# Design review: a minibinder against a Bacteroidales DUF4402 domain-containing protein

Target sequence: MKKYSIIIIIIMFGSYGLAQSGPNLPQRTALVSATQALHFGDLTVLSNSSGGTVSVDYNGIRSATGSVVLLNMGNAAQQGIFELKICPGRLINITYNNTITLTGSNGGSLLLHVGPANIGASGATFLSNKGCDDTHYITVGGTLDVSSVSSNPAGLYTGTFSLTFVQQ

Starting binder, 88 residues: NPVGSVEVDEDGNRWRITAPVSFRRYRKYLPHMPLVEEAVAIYRERKKYGDPEEVKAEVRAELAEKIAGYSEEDRRFMLAAYDALVAR

A model of the two together, with the target as the first chain:
């Protein structure tokens, strides 16, 4: 009788050992956020000319063409910044709309041409190559079409733009 | 600190991130820009006969005195426009 009790205990212990379940790893494959807004700073337009453009590149460098005058009044220009945390070995596609409308605080509207990003134009792809908790930086500039016509009054022009990230 | 919003599709493989964008456009040509353009013309003439950086600062100070009757925002704008045009 004592021998059967020991054998039964061993069998029961072996059965419990086979039924273990480890912790399930989180299934989150990416963390994505926008951490810096796109700003073109302060500008004016010479009214006796045909307008022009303002560009901020993905390195944050501002330039202008035509009758646009770039002002340094304490509002620094800067590129948009997006932060992506994803485990290595993932192919990531990035898309964004090419044009966005900005609206003025006193009326008026302007077109923003988005991009390119540091990784390329819309539809660009990159391979994740950092640790799961390390950050990939995606930086984005743009170009504004600035009219000299009175339909674009003074004021703060605002809007939003979107990037779509797809893990393939 | 995040500055936008994130949407994730049901499959968890697609993220749409929305971020803000802005700029500020300042006043039309009148009445401010003729005063600025006059100062720029004075700078361009005087720099032929002096140190450009000293002339730039001298003319800027003269413009600042001339526009002292304007609001603080208008004075900041006109001086910033002067600085931008003489840098061209």
């Amino acid at each position: 009788m004592k021998k059967y009790s020991i054998i039964i205990i061993i069998i029961m212990f072996g059965s419990y050992g086979l039924a273990q379940s480890g912790p399930n790893l989180p299934q989150r494959t990416a963390l994505v956020s926008a951490t810096q807004a796109l700003h073109f700073g302060d500008l004016t337009v010479l009214s006796n000319s045909s307008g022009g453009t303002v560009s901020v590149d993905y390195n944050g460098i501002r330039s202008a063409t035509g009758s646009v005058v770039l002002l340094n009044m304490g509002n620094a220009a800067q590129q948009g910044i997006f932060e992506l945390k994803i485990c290595p070995g993932r192919l990531i596609n990035i898309t964004y709309n090419n044009t966005i409308t900005l609206t003025g605080s006193n009326g008026g509207s302007l077109l923003l041409h988005v991009g390119p990003a540091n990784i390329g134009a819309s539809g660009a792809t990159f391979l994740s190559n950092k640790g799961c908790d390390d950050t990939h930086y995606i930086t984005v500039g743009g170009t504004l079409d600035v009219s000299s016509v009175s339909s674009n009054p003074a004021g703060l022009y605002t809007g939003t733009f979107s990037l779509t990230f797809v893990q393939q | 600190n995040p500055v936008g919003s994130v949407e994730v599709d049901e499959d968890g493989n697609r993220w749409r991130i929305t971020a803000p964008v802005s700029f500020r456009r300042y006043r039309k040509y009148l009445p401010h820009m003729p005063l600025v353009e006059e100062a720029v013309a004075i700078y361009r003439e005087r720099k032929k006969y002096g140190d450009p950086e000293e002339v730039k600062a001298e003319v800027r100070a003269e413009l600042a005195e001339k526009i002292a009757g304007y609001s603080e925002e208008d004075r900041r704008f006109m001086l910033a426009a002067y600085d931008a045009l003489v840098a061209r």

The site lay between two stretches of the target, roughly A34 to L43 and G155 to Q167. The binder's second strand, R14 to Y26, made backbone hydrogen bonds to both and set alternating side chains against a hydrophobic groove lined by target V32, L38, F40, F82, F161 and F165. The binder's third helix rested on target L71 and M73.

All structures and binding changes here were computed, not observed. Each mutant was compared with its parent, the best design up to that point. Residues belong to the binder unless marked as the target's.

## 1. R16F/T18Q

Adding R16F/T18Q made little difference to predicted binding. F16 lay against target S162 as the arginine had, while Q18 gave up the threonine's hydrogen bond to that serine and only grazed target T160. That bond appeared dispensable in this pairing. The starting design remained the parent.

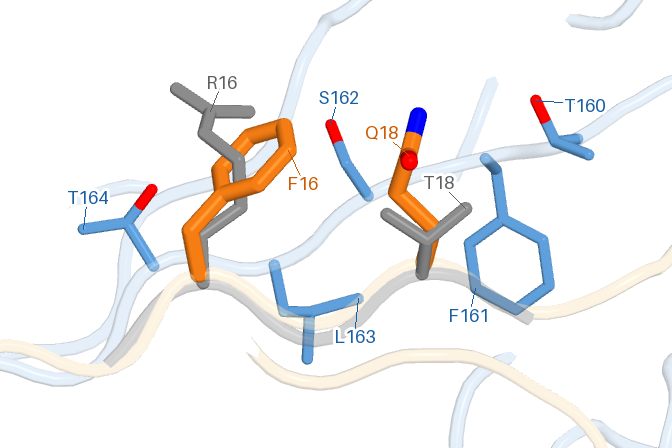
R16F/T18Q near target T160, S162 and T164, with old side chains in gray, new ones in orange and target residues in blue. Dashes in these pictures mark polar contacts in a single prediction; the text counts only contacts that most of the models share.

## 2. Y26T

Taken alone, Y26T was predicted to bind about as tightly as the parent, and it was not kept. Threonine lost the ring's contacts with target D42 and M73 but retained target L71 and the backbone bond to target L43. Nearby, K28 reached target M73 and Y29 reached target L71, which may have compensated.

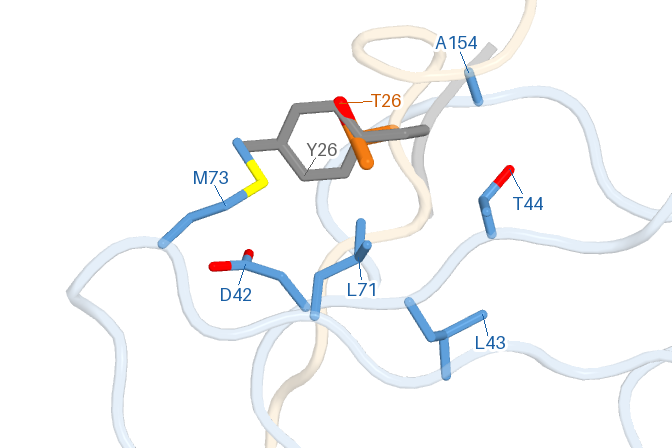
Y26T beside target D42, L43, L71 and M73.

## 3. R14Y/A81K

Incorporating R14Y/A81K sharply reduced predicted affinity. In the parent, R14 had lain across target T164 and V166, and A81 had just brushed target L71. The mutant could not be placed reliably on the target, so there were no new contacts to explain the loss or to separate the two edits.

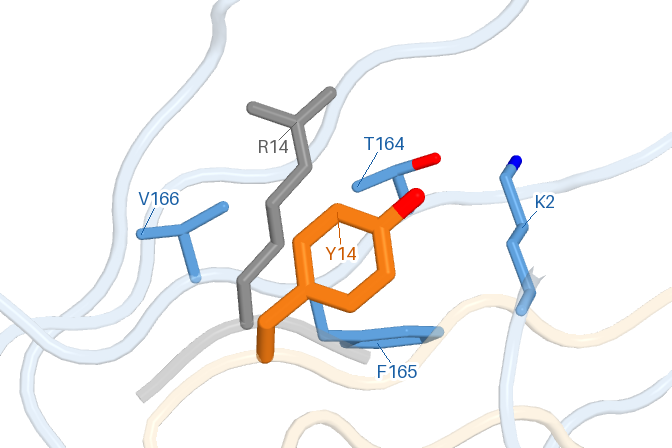
R14Y with target T164, F165 and V166.

## 4. I17L

With I17L, modelled affinity climbed, and this mutant became the parent. Leucine kept the contacts with target V32, F82 and F165 and the backbone bond to target L163, while trading target A34 for S33. N13 also gained a hydrogen bond to target Q167. Leucine has the same size as isoleucine but branches farther from the backbone, a shape that may have suited this hydrophobic patch better.

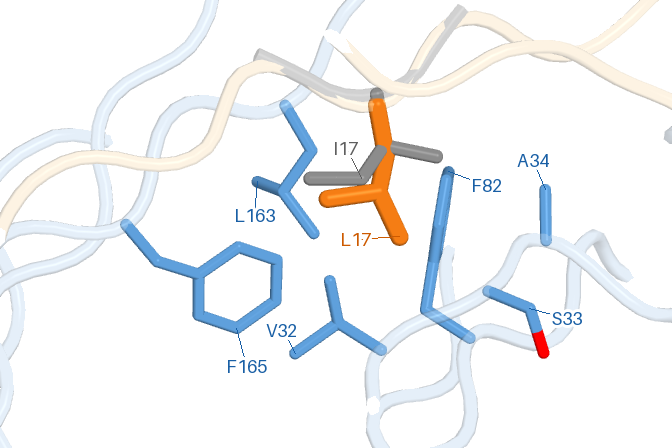
I17L among target V32, S33, A34, F82 and F165.

## 5. V3M/L17Y

Predicted binding after V3M/L17Y was worse than the parent's. M3 lost the backbone bond to target A34 and the contacts with target T35 and Q36. Y17 still met target F82 but no longer target V32 or F165, and the binder shifted. A bulky, polar-tipped ring may have fitted poorly where leucine sat, though either edit could have been responsible.

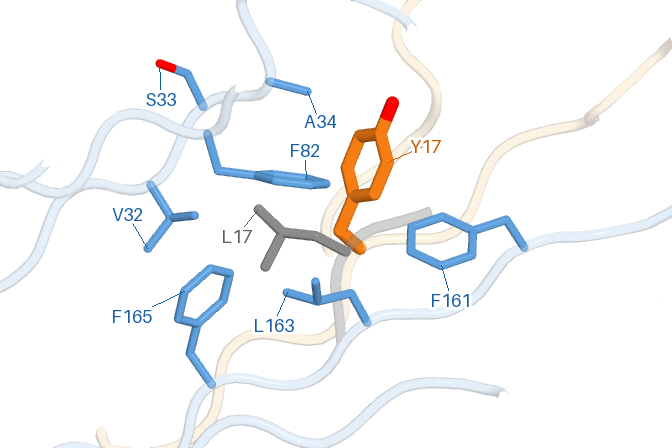
L17Y with target V32, A34, F82 and F165.

## 6. Y26L

The Y26L mutant's computed affinity decreased. Leucine preserved the backbone bonds and the contacts with target L71 and M73 but lost target D42, and R24 came away from target L156. Threonine had also lost target D42 without an evident penalty, so that contact alone did not explain the result.

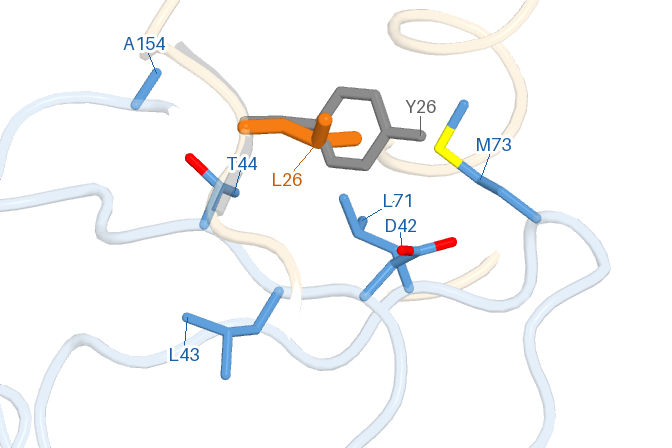
Y26L beside target D42, L71 and M73.

## 7. V21K

Adding V21K weakened predicted binding. Valine had nestled among target L38, F40, L102, L112 and F161, with a backbone bond to target G159. Lysine only skimmed the site, the binder moved, and P20 and S22 lost their backbone bonds to target L38. The cost of burying a charge in so hydrophobic a pocket was the likely cause.

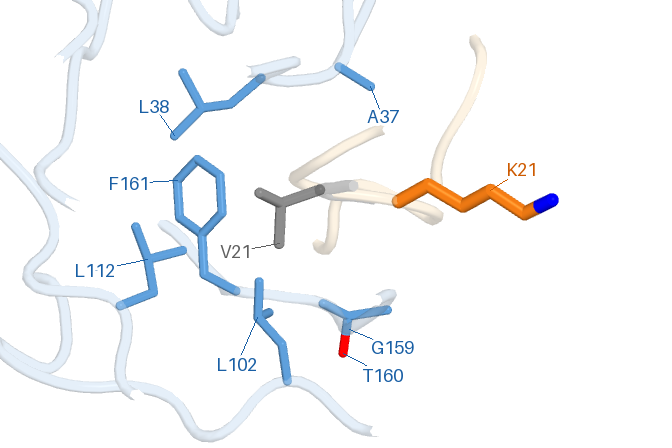
V21K with target L38, L102, L112 and F161.

## 8. P34Q

On its own, P34Q was expected to bind about as tightly as the parent, which stayed unchanged. Position 34 lay in the first helix, and neither proline nor glutamine made lasting contact with the target, consistent with the neutral result.

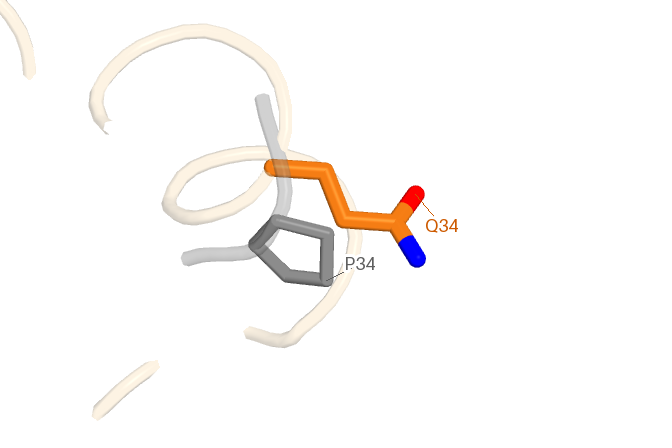
P34Q, with no target residue near enough to be drawn.

## 9. P20A

Incorporating P20A greatly reduced modelled affinity. Proline had rested on target A37, whereas alanine met target H39 in a shifted complex. The backbone partner of N13 changed from target Q167 to F165, W15 paired with target L163, and V3 lost its bond to target A34. This end of the strand had thus slipped by two residues, suggesting that proline's rigid ring helped set the register.

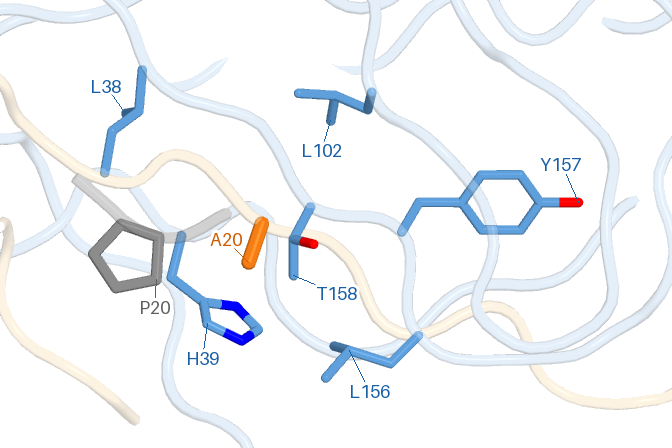
P20A near target L38, H39 and Y157, with the old binder laid onto the new pose.

## 10. W15R/F23G/Y26D

Where W15R/F23G/Y26D was made, predicted affinity fell. All three positions stayed paired through the backbone, but R15 lost target A30 and Q167, G23 vacated the pocket around target F40, L110 and L144, and D26 lost target D42, L71 and M73. Aspartate also brought a negative charge near target D42. With three aromatic rings removed together, the loss could not be assigned to any one.

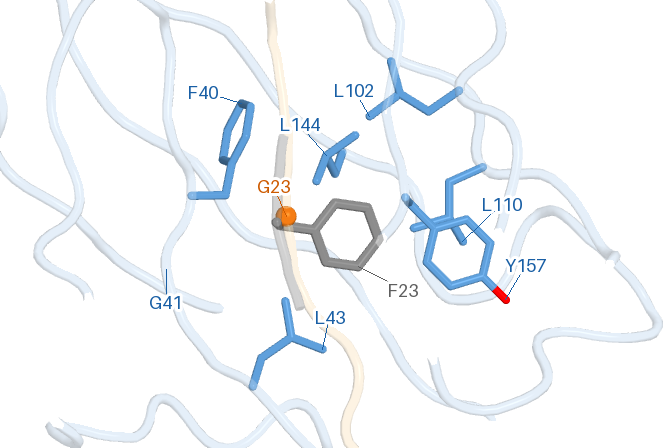
F23G with target F40, L43, L110, L144 and Y157.

## 11. A19Q/F23Y/F77L

Computed binding after A19Q/F23Y/F77L was poorer than the parent's. Q19 added hydrogen bonds to the backbone of target Q36 and I81, and Y23 bonded to target N152 while losing target L102. In the third helix, L77 met target M73 in place of T44 and L71. The new bonds may not have repaid the cost of pulling polar groups out of water, or the altered helix packing may have mattered more.

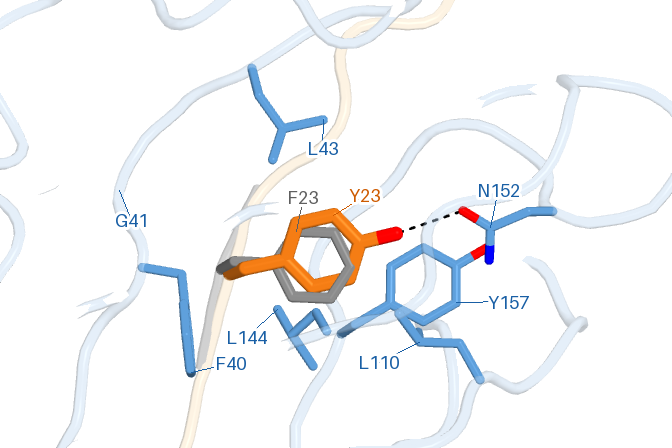
F23Y among target F40, L43, N152 and Y157.

## 12. D11E/R76K/A84L

The D11E/R76K/A84L mutant's predicted affinity decreased. R76 had lain against target M73 and bonded to its backbone, whereas K76 only brushed target N72. Position 84 stayed in marginal contact near target V69, and position 11 had no stable contact in either form. The binder shifted and A80 also left target M73, pointing to a disturbed third helix without showing which edit disturbed it.

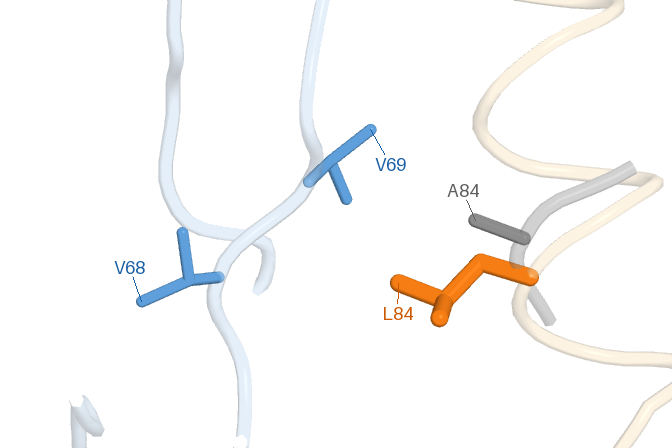
A84L near target V68 and V69, with the old binder laid onto the new pose.

## 13. G4A/R25K

Adding G4A/R25K made modelled binding weaker. K25 still bonded to the target backbone but lost the arginine's packing against target V45, N152 and Y157, picking up target V146. A4 made no lasting contact, and its neighbor V3 lost its hold on target A34, T35 and Q36. Either glycine's backbone freedom or arginine's broad, flat tip could have been missed.

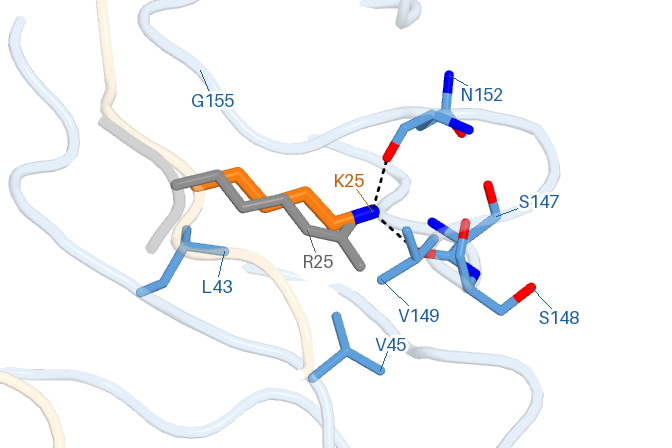
R25K with target L43, V45, S147 and N152.

## 14. Y26H/P34Q

Y26H/P34Q was predicted to bind more tightly than the parent, and both edits were carried forward. Histidine kept the tyrosine's contacts with target D42, L71 and M73 and added a hydrogen bond to the aspartate. Q34 again made no stable contact and had been neutral alone, so Y26H probably supplied the gain. Unlike threonine or leucine, it offered both a flat packing surface and a bond to target D42.

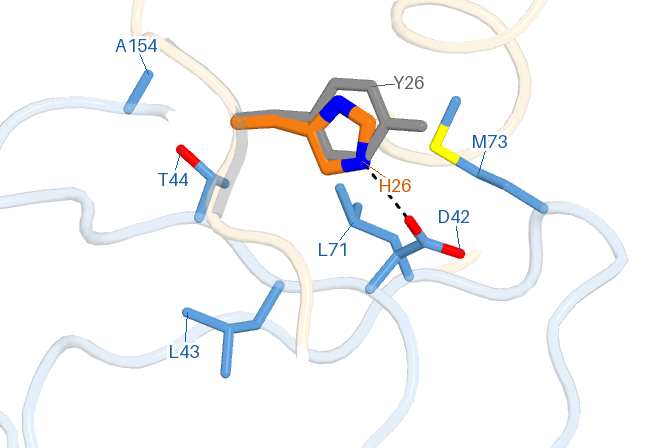
Y26H beside target D42, T44, L71 and M73.

## 15. W15E/V21F

Incorporating W15E/V21F lowered predicted affinity. E15 kept target V32 and its backbone bond but lost the tryptophan's packing with target A30, F165 and Q167. F21 held most of the valine's contacts, though not target F40, and F23 lost target L102. Uncovering the hydrophobic patch at position 15 and crowding the pocket at position 21 were both plausible causes.

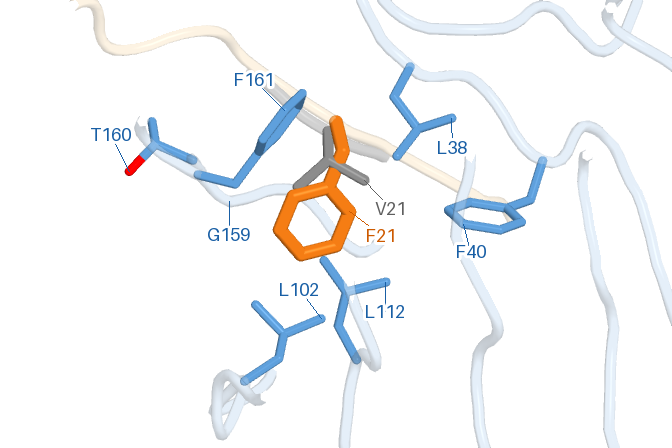
V21F among target L38, F40, L102, L112 and F161.

## 16. P2N/F23G/R27G

With P2N/F23G/R27G, computed affinity rose, and this mutant became the parent. Positions 2 and 27 touched the target only lightly before and after. G23 gave up the phenylalanine's hydrophobic contacts but kept its backbone bond to target Y157. Meanwhile the first helix engaged, with M33 against target T44 and L46 and E37 against target L46, which K28 released.

The glycines may have let that helix settle onto the target, but no edit was isolated. F23G had also been part of the less favorable mutant 10, so the result showed only that the ring could be spared in this combination.

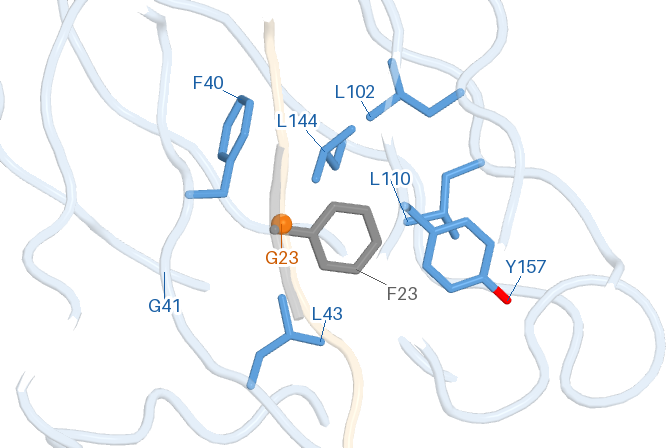
F23G with target F40, L43, L102, L144 and Y157.

## 17. A84L

Predicted binding after A84L was far worse than the parent's. Alanine had just grazed target V69 and L70. Leucine reached target L71, while A80 lost that same residue and R25 traded target A154 for Y157. The larger side chain may have propped the third helix away, which would also fit mutant 12, although these modest changes did not account for the size of the loss.

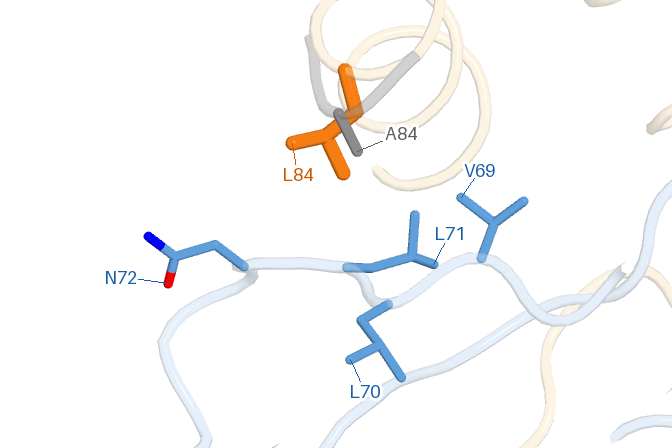
A84L near target V69, L70, L71 and N72.

## The final design and what the target wanted

The best design was mutant 16, which carried P2N/I17L/F23G/Y26H/R27G/P34Q and was predicted to bind far better than the starting binder.

Final sequence: NNVGSVEVDEDGNRWRLTAPVSGRRHGKYLPHMQLVEEAVAIYRERKKYGDPEEVKAEVRAELAEKIAGYSEEDRRFMLAAYDALVAR

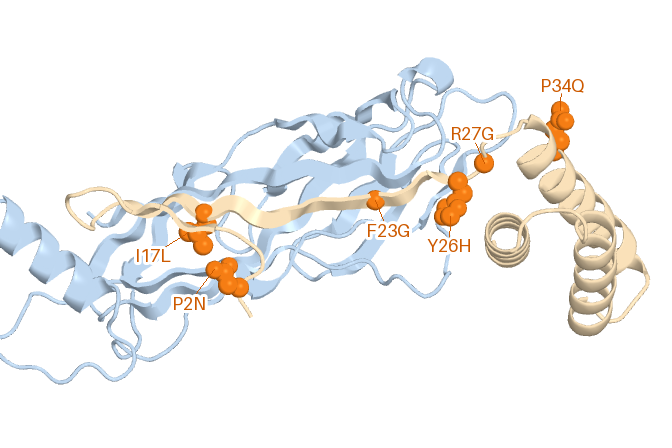
The whole final complex, with the target in pale blue, the binder in pale orange and side chains that differ from the start as orange spheres.

The predictions favored a binder strand paired in register with both edges of the groove, with proline at 20 and hydrophobic side chains facing inward: tryptophan at 15, leucine at 17, alanine at 19 and valine at 21. Single edits supported the choices at 17, 20 and 21. Those at 15 and 19 rested on combined edits, as did keeping V3, G4 and R25. Position 26 did best as histidine, bonding to target D42 while covering target L71 and M73. Positions 16, 18 and 34 tolerated the changes tried, and glycine served at 23 when accompanied by N2 and G27.

Beside the strand, the favored design set M33 and E37 against target L46, and R76, F77 and A80 over the patch at target L71 and M73, with a small residue at 84. The predictions argued most clearly against alanine at 20, a buried lysine at 21, leucine at 26 or 84, and the R14Y/A81K pair. Mutants with a charged residue at 15 also fared poorly, though each carried other edits.